The difficulty with this site is that it asks for several kinds of chemistry at once. The target, a polyketide cyclase/dehydrase, offers exposed strand backbone that wants hydrogen-bonding partners, greasy patches that want to be covered, and acidic side chains scattered between them. A binder has to satisfy all three without letting one spoil another. Nothing here was measured in a lab: the structures and the effects on binding are all computed.

Target sequence: MNTVTVSRTVDASPETVRDAMRDIEPFVRSAGFDAVAVDGETVRVANDVDPASVELTLELVEDPDADLAYEQREGIFESMRTEYAVTSTADGSEVTAATTFALDVALVGDLLDATVIERQRRAELSAQFDWLEGRCESDGRGEGST

Starting minibinder: ETAAERARRMLEDYFRERGLEYRIVYRDGIIRAKVFNPRIRNTTRFSFPVEGYTAEQMFDAFLAVMGAI

A model of the two together, with the target as the first chain:
């Protein structure tokens, strides 16, 4: 079981950041998934490693300590859960994401090690934060009145 | 034996050796697989196109999408 945590300061109010995160499809797609489909609380994603494609099914879950949380229902992990929390800062917001996972060892265990997966998971979370920054800038954080 | 049939056999051997249950279907030029690990009750779904690939290339693509190499 491994946990990766990433934090980012975003120049937008917590509510602006939370609103951006509620746009689930593009937020999840920004992690680098090649296809994303949202159906209620279920998010189906696909990751392409040309020419192959692997699918994951995620469930949005309620968590009193998180602004957004989801976990794998089907995929390449034995288990995976990602949680996001937004807090106020003097300059706007801080977004923290934590993803906890264990590999399906029979399927992929001798193909991957935890270090490689941690690096990949960190890159995915960082890309989502890049998307949040861009989305919040275009939606109203920019210059505000200018 | 077609490249697709050989690729399927390679996948079946891989899954059997690892104690995984599987269903592999070839349709419309695409191999689609559903793999189940009964020990942890995890299901994995993957696919790849057949046209223009050898069986070895298709199997290597499977390994790559599972995070190999």
């Amino acid at each position: 079981m491994n946990t990766v945590t990433v934090s980012r300061t975003v120049d937008a109010s917590p509510e602006t950041v939370r609103d951006a995160m509620r746009d689930i499809e593009p937020f999840v797609r920004s992690a680098g998934f090649d296809a994303v489909a949202v159906d209620g609380e279920t998010v189906r994603v696909a990751n392409d490693v040309d020419p192959a494609s692997v699918e994951l099914t995620l469930e949005l879950v309620e968590d009193p300590d998180a602004d957004l949380a989801y976990e794998q229902r089907e995929g390449i992990f034995e288990s995976m859960r990602t949680e996001y929390a937004v807090t106020s800062t003097a300059d706007g917001s801080e977004v923290t994401a934590a993803t906890t996972f264990a590999l399906d060892v029979a399927l992929v265990g001798d193909l991957l090690d935890a270090t490689v997966i941690e690096r990949q998971r960190r890159a995915e979370l960082s890309a989502q934060f890049d998307w949040l920054e861009g989305r919040c800038e275009s939606d109203g954080r920019g210059e505000g009145s200018t | 034996e077609t490249a697709a049939e050989r690729a399927r056999r390679m996948l079946e051997d891989y899954f059997r050796e690892r104690g995984l249950e599987y269903r592999i279907v070839y349709r419309d030029g695409i191999i689609r697989a559903k793999v189940f690990n009964p020990r942890i009750r995890n299901t994995t779904r993957f696919s790849f196109p057949v046209e223009g690939y050898t069986a070895e290339q298709m199997f290597d693509a499977f390994l790559a999408v599972m995070g190999a190499i």

In the starting model, binder strand 3 (residues 42 to 49) runs along the target's backbone, with R45 pairing with E55 and S47 with S53. R45 also forms a salt bridge with target E74. Binder helix 2 lays V65 and M66 over a greasy surface that includes target V54, L107 and L111. Helix 1 adds Y14, which hydrogen-bonds to the backbone of L107, and R18, while N37 on strand 2 hydrogen-bonds to D104. Each trial below is compared with the working design, meaning the best one so far.

Trial 1 makes the mutation I69->Q, in the loop at the binder's C-terminus. It ranks better and becomes the working design. I69 has no steady contact with the target. Q69 hydrogen-bonds to target N47, packs against N47, V54 and I76, and its backbone hydrogen-bonds to R121. A likely reason is that a polar side chain suits a spot beside an asparagine better than isoleucine does.

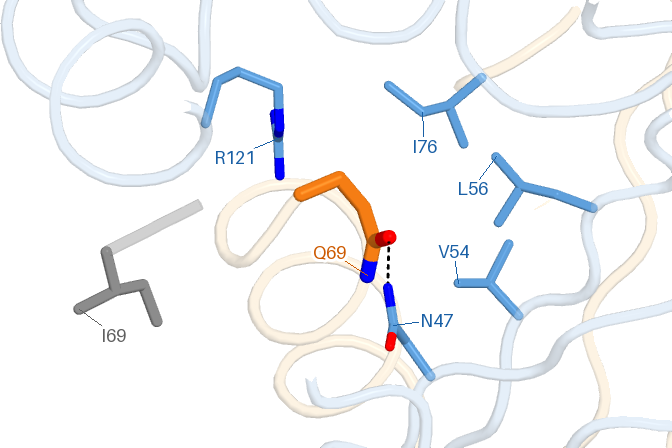
Close-up of I69->Q, old side chain gray and new one orange, with target residues N47, V54, L56, I76 and R121 in blue. Dashes in these pictures mark polar contacts in a single prediction; the description keeps to bonds found in a majority of the models.

Trial 2 changes the same position again, Q69->N. The calculation disfavors it, so Q69 stays. N69 keeps the hydrogen bond to N47 and the packing on N47 and I76, but loses V54 and the backbone hydrogen bond to R121. Asparagine carries the same amide on a shorter side chain, which probably costs it reach.

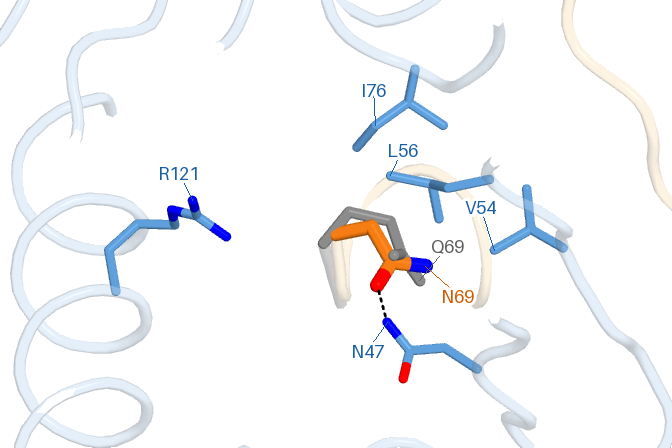
Close-up of Q69->N with target residues N47, V54, L56, I76 and R121.

Trial 3 pairs F46->L on strand 3 with G67->Q on helix 2. The pair is less likely to bind, by the model, and is dropped. L46 still packs on target V54, as F46 does. G67 only grazes L111 and L112, and Q67 finds no steady contact at all. Elsewhere, M66 gains I76 while R18 loses its salt bridge with D110. Leucine's smaller, non-aromatic side chain may cover V54 less well, but the trial can't separate the two mutations.

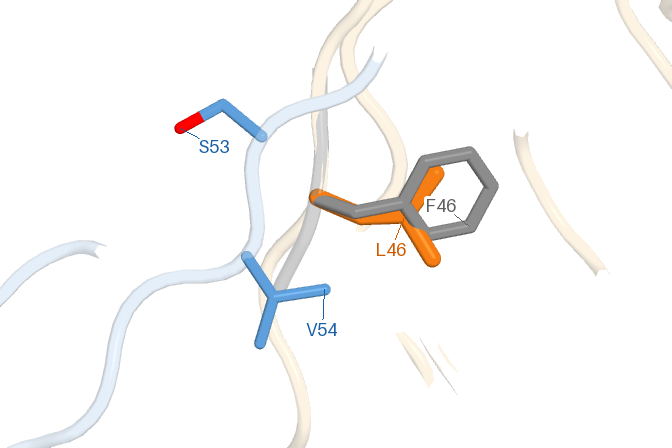
Close-up of F46->L with target residues S53 and V54.

Trial 4 combines R45->L on strand 3 with L63->I on helix 2. The predicted effect is strongly negative, and the working design is unchanged. L45 keeps the backbone pairing with E55 but has no charge to offer E74, so that salt bridge disappears. I63 packs on L111 just as L63 does. R18 also loses D110, and M66 loses V54 and L111, while Y14 gains L111. Losing a positive charge beside a glutamate is the plainest suspect, though the two mutations are not tested apart.

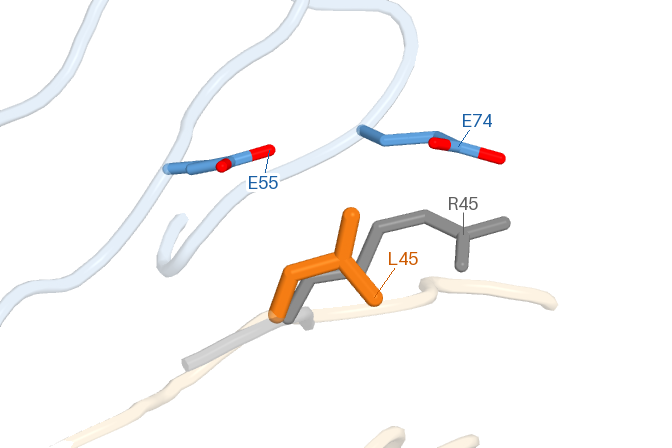
Close-up of R45->L with target residues E55 and E74.

Trial 5 is a single mutation, T44->A, in the middle of strand 3. It ranks worse, and T44 is kept. The threonine side chain hydrogen-bonds to the backbone of G75 and packs on G75 and L107. A44 has no hydroxyl to make that bond and only brushes the same two residues, which is probably enough to explain the drop.

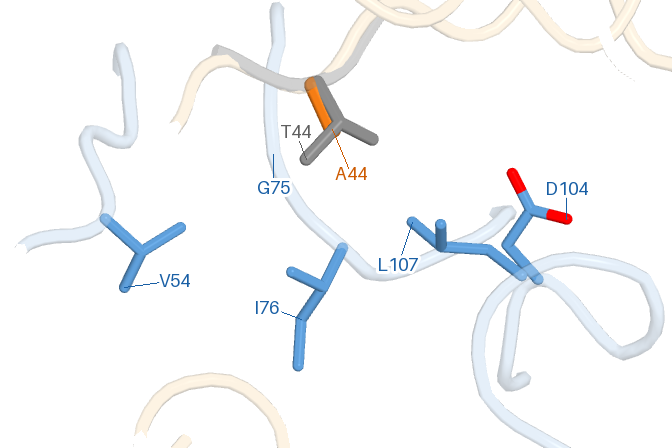
Close-up of T44->A with target residues V54, G75, I76, D104 and L107.

Trial 6 lengthens a side chain at the start of strand 3, N42->Q. This one is favored by the calculation and is carried forward. N42 hydrogen-bonds to Q72, to D104 and to the backbone of G75 and F77. Q42 gives up most of that, keeping the backbone of G75 while adding the backbone of E78 and packing on E74. T44 and M66 both gain I76, and M66 loses L111. On a simple tally of hydrogen bonds this should not be a gain, so the contacts at position 42 don't really explain it.

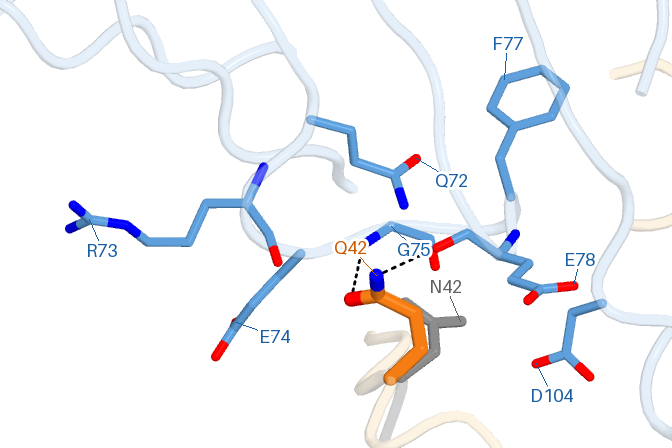
Close-up of N42->Q with target residues Q72, R73, E74, G75, F77, E78 and D104.

Trial 7 puts asparagine back with Q42->N and adds Q69->L. Together they are predicted to impair binding badly, and neither is kept. N42 recovers its earlier hydrogen bonds. L69 packs on F33, N47, V54, L56 and I76, a wider greasy contact than Q69 has, but it loses the hydrogen bonds to N47 and R121. N42 with Q69 is simply the previous working design, already ranked lower, so some of the loss is expected from position 42. The rest may reflect a greasy side chain that can't satisfy N47.

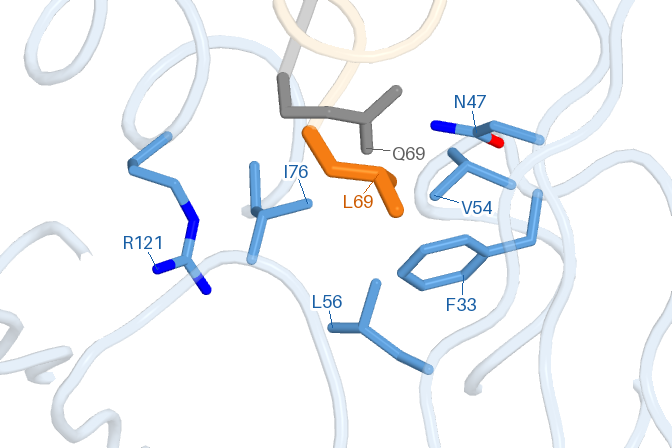
Close-up of Q69->L with target residues F33, N47, V54, L56, I76 and R121.

Trial 8 returns to F46->L, this time with Y53->A in the loop before helix 2. The model ranks the pair far worse, and the working design stands. L46 again packs on V54, but A53 loses the packing that Y53 has on target P51. Q69 also loses its hydrogen bond to N47, V65 loses S53, and M66 trades V54 for L111. Removing an aromatic ring that covers a proline plausibly hurts, though F46->L may share the blame.

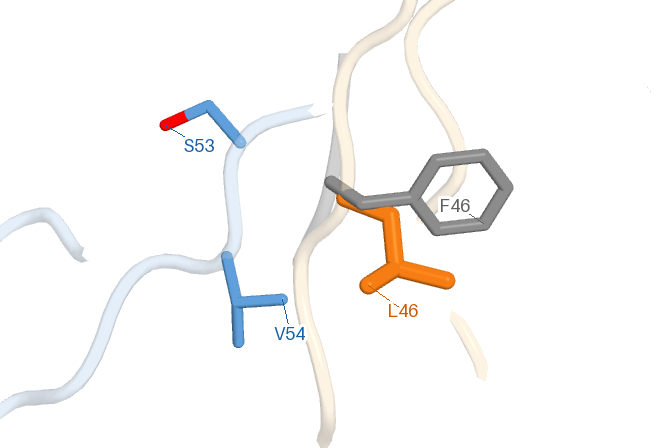
Close-up of F46->L, from the trial that also carries Y53->A, with target residues S53 and V54.

Trial 9 tries bulk near the end of helix 2, A68->F. By the model it is less likely to bind, so A68 remains. On its own F68 looks productive: it packs on I76, F77, L112 and I117, where A68 only skims V49 and Q120. But neighboring Q69 loses its hydrogen bond to N47 and its packing on N47 and V54. The large ring may be displacing a contact that matters more than the ones it brings.

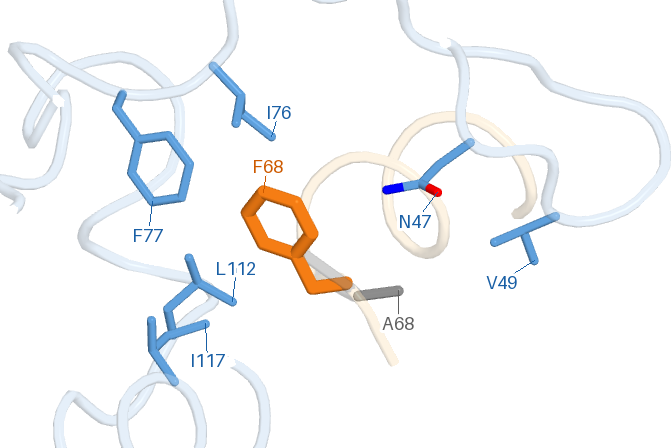
Close-up of A68->F with target residues N47, V49, I76, F77, L112 and I117.

Trial 10 places a proline in strand 3, T43->P. The calculation disfavors it heavily, and T43 stays. P43 is still modelled packing on E74 and pairing with the backbone of G75. The visible change is next door, where Q42 loses its hydrogen bonds to the backbone of G75 and E78 and turns to Q72 and R73. Proline's rigid ring generally suits a strand poorly, which may be the underlying cost.

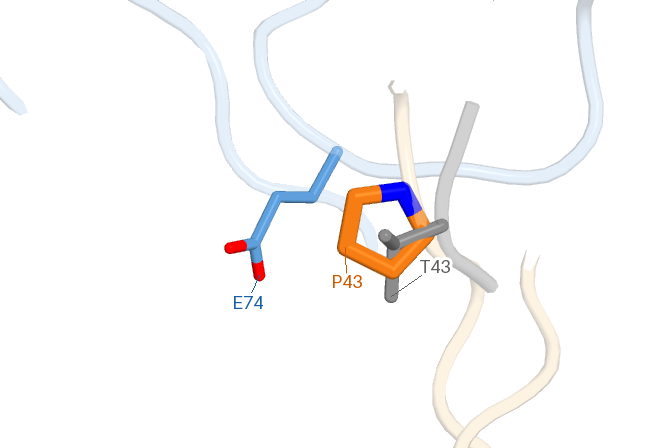
Close-up of T43->P with target residue E74.

Trial 11 trims the C-terminal residue, Q69->A. It ranks worse and is not adopted. A69 keeps no steady contact, so the hydrogen bonds to N47 and R121 and the packing on V54 and I76 all go. Alanine is too small and has no amide to replace them.

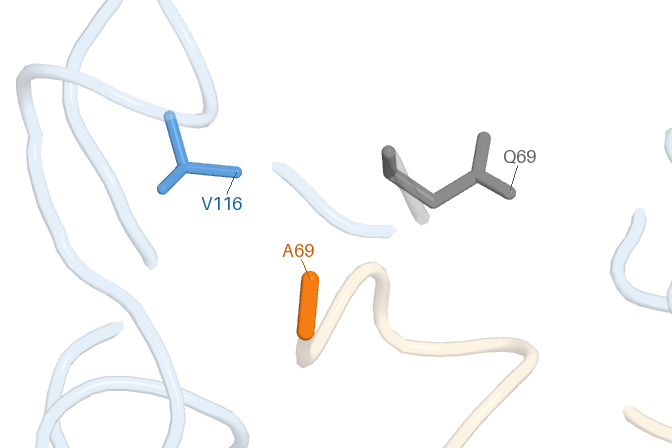
Close-up of Q69->A with target residue V116.

Trial 12 swaps a small polar residue on strand 2 for a large aromatic one, N37->Y. It is predicted to impair binding by a wide margin, and N37 is retained. N37 hydrogen-bonds to D104 and packs on it, whereas Y37 packs on L107 instead. R39 picks up a salt bridge with D104, but Y14 loses its hydrogen bond to the backbone of L107, and R18 and L20 both lose A106. The ring is probably too big for this spot and disturbs helix 1's contacts.

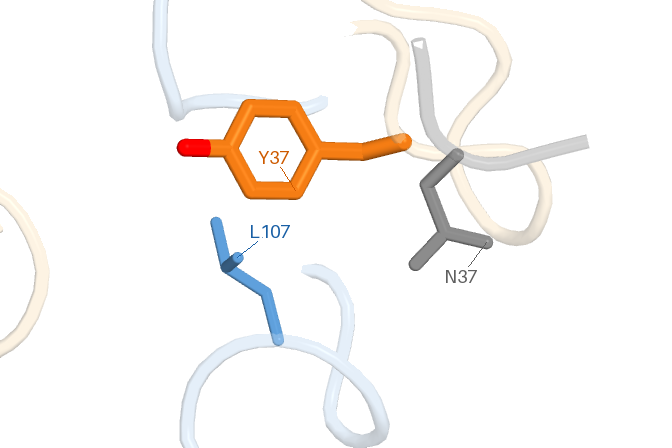
Close-up of N37->Y with target residue L107.

Trial 13 tests position 46 alone, F46->Q. The predicted effect is strongly negative, and F46 stays put. Q46 still packs on V54, so the contact itself survives. What changes is its character, a polar amide where an aromatic ring sat against valine. M66 also loses V54 and I76, and Q42 loses the backbone of G75.

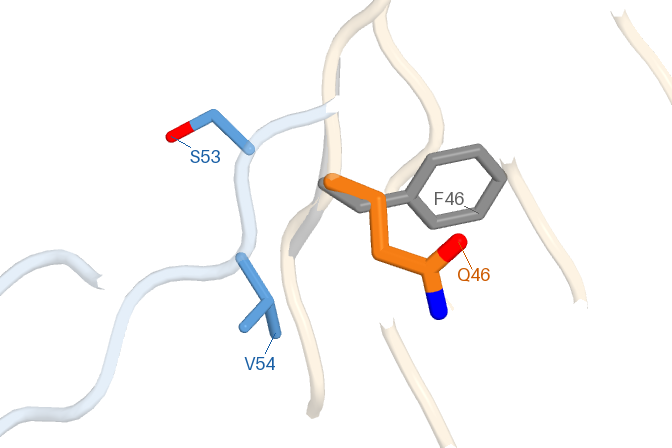
Close-up of F46->Q with target residues S53 and V54.

Trial 14 shortens a side chain on helix 2, M66->V. The model sees essentially no difference, so the working design is left alone. V66 packs on I76, V108 and L111, giving up V54 and L107, and F46 picks up L107. Q69 loses its hydrogen bond to N47 and its packing on N47 and V54. One greasy side chain replaces another here, and the gains and losses seem to cancel.

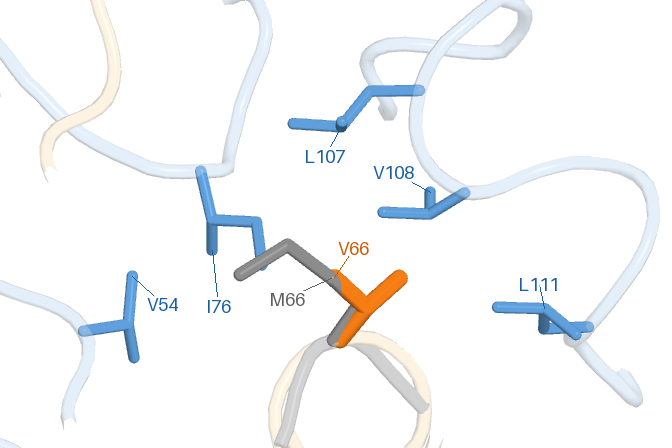
Close-up of M66->V with target residues V54, I76, L107, V108 and L111.

Trial 15 revisits position 44 with T44->I. It ranks worse, and the threonine survives again. I44 packs on V54, G75, I76 and L107, one more residue than T44 reaches, but its side chain can't hydrogen-bond to the backbone of G75. Q42 loses its own bond there too. The extra grease apparently doesn't pay for the missing hydroxyl.

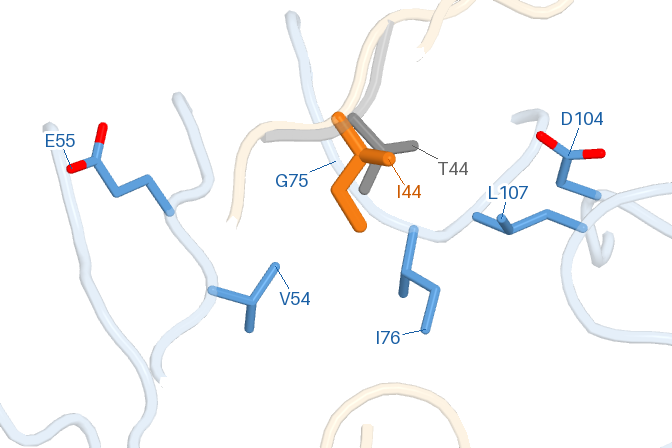
Close-up of T44->I with target residues V54, E55, G75, I76, D104 and L107.

Trial 16 combines R18->L on helix 1 with G67->F on helix 2. The pair is disfavored by the calculation and goes no further. L18 packs on L107 and D110 instead of A106, and F67 packs on L111, L112 and D113. Against those gains, Y14 loses the backbone of L107, L20 loses A106 and N37 loses its packing on D104. Leucine beside an aspartate is a poor charge match, but which mutation does the harm is unknown.

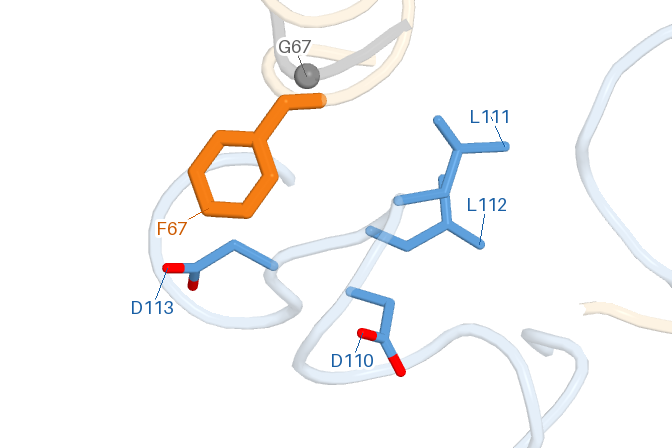
Close-up of G67->F with target residues D110, L111, L112 and D113.

Trial 17 joins P49->R at the end of strand 3 with M66->L on helix 2. The pair ranks far better and becomes the working design. P49 only packs on P51, while R49 forms a salt bridge with D50 and pairs backbone to backbone with P51. L66 packs on I76, L107 and L111, dropping V54 and V108. M58 gains P51, A61 gains A52 and F46 gains L107, while Q69 keeps its hydrogen bond to N47 but loses some packing. Opposite charges at R49 and D50 offer a natural explanation, but no trial separates the two mutations.

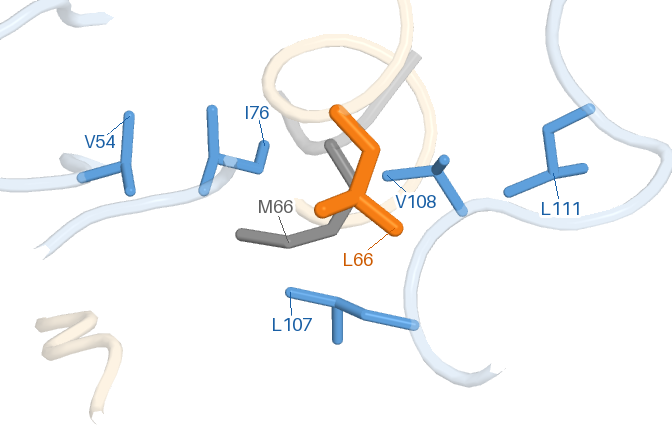
Close-up of M66->L with target residues V54, I76, L107, V108 and L111.

That last design is the overall best, predicted to bind far better than the start, and it differs by N42->Q, P49->R, M66->L and I69->Q.

Final design: ETAAERARRMLEDYFRERGLEYRIVYRDGIIRAKVFNPRIRQTTRFSFRVEGYTAEQMFDAFLAVLGAQ

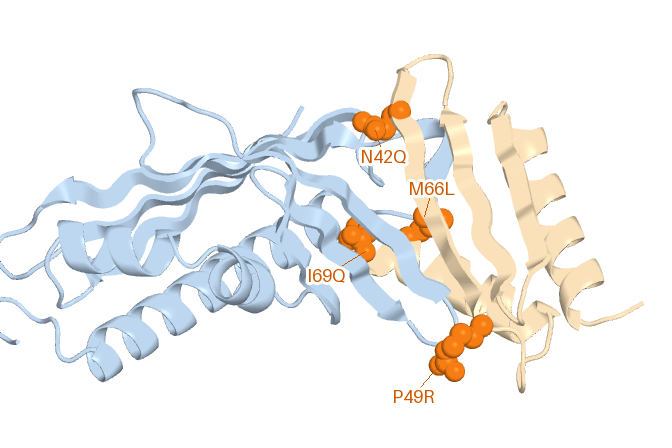
The whole final complex, target pale blue and binder pale orange, with the side chains that differ from the start shown as orange spheres.

So what does this target want? The predictions favor a strand 3 that keeps its backbone pairing and carries the right side chains. Position 44 wants threonine, small and able to hydrogen-bond to G75, since both alanine and isoleucine rank worse. Position 46 wants an aromatic ring over V54: glutamine alone is far worse, and leucine fails in both of its pairings. Position 42 prefers glutamine to asparagine, for reasons the contacts leave open, and proline at 43 is best avoided.

Charge should answer charge. Arginine at 49 faces D50 and arginine at 45 faces E74, although both were tested only alongside other mutations. N37 should stay small and polar next to D104.

At the C-terminus, position 69 wants glutamine, long enough to reach N47 and polar enough to bond with it. Asparagine and alanine both rank worse, as does leucine in its one pairing. Position 66 needs a greasy side chain but is not fussy: valine matches methionine, and leucine appears in the best design without being isolated. Keep A68 small, and be wary of filling G67, since both attempts there rank worse, each with a partner mutation. The broader caution is that extra greasy contact is not a gain in itself if it costs a polar contact nearby.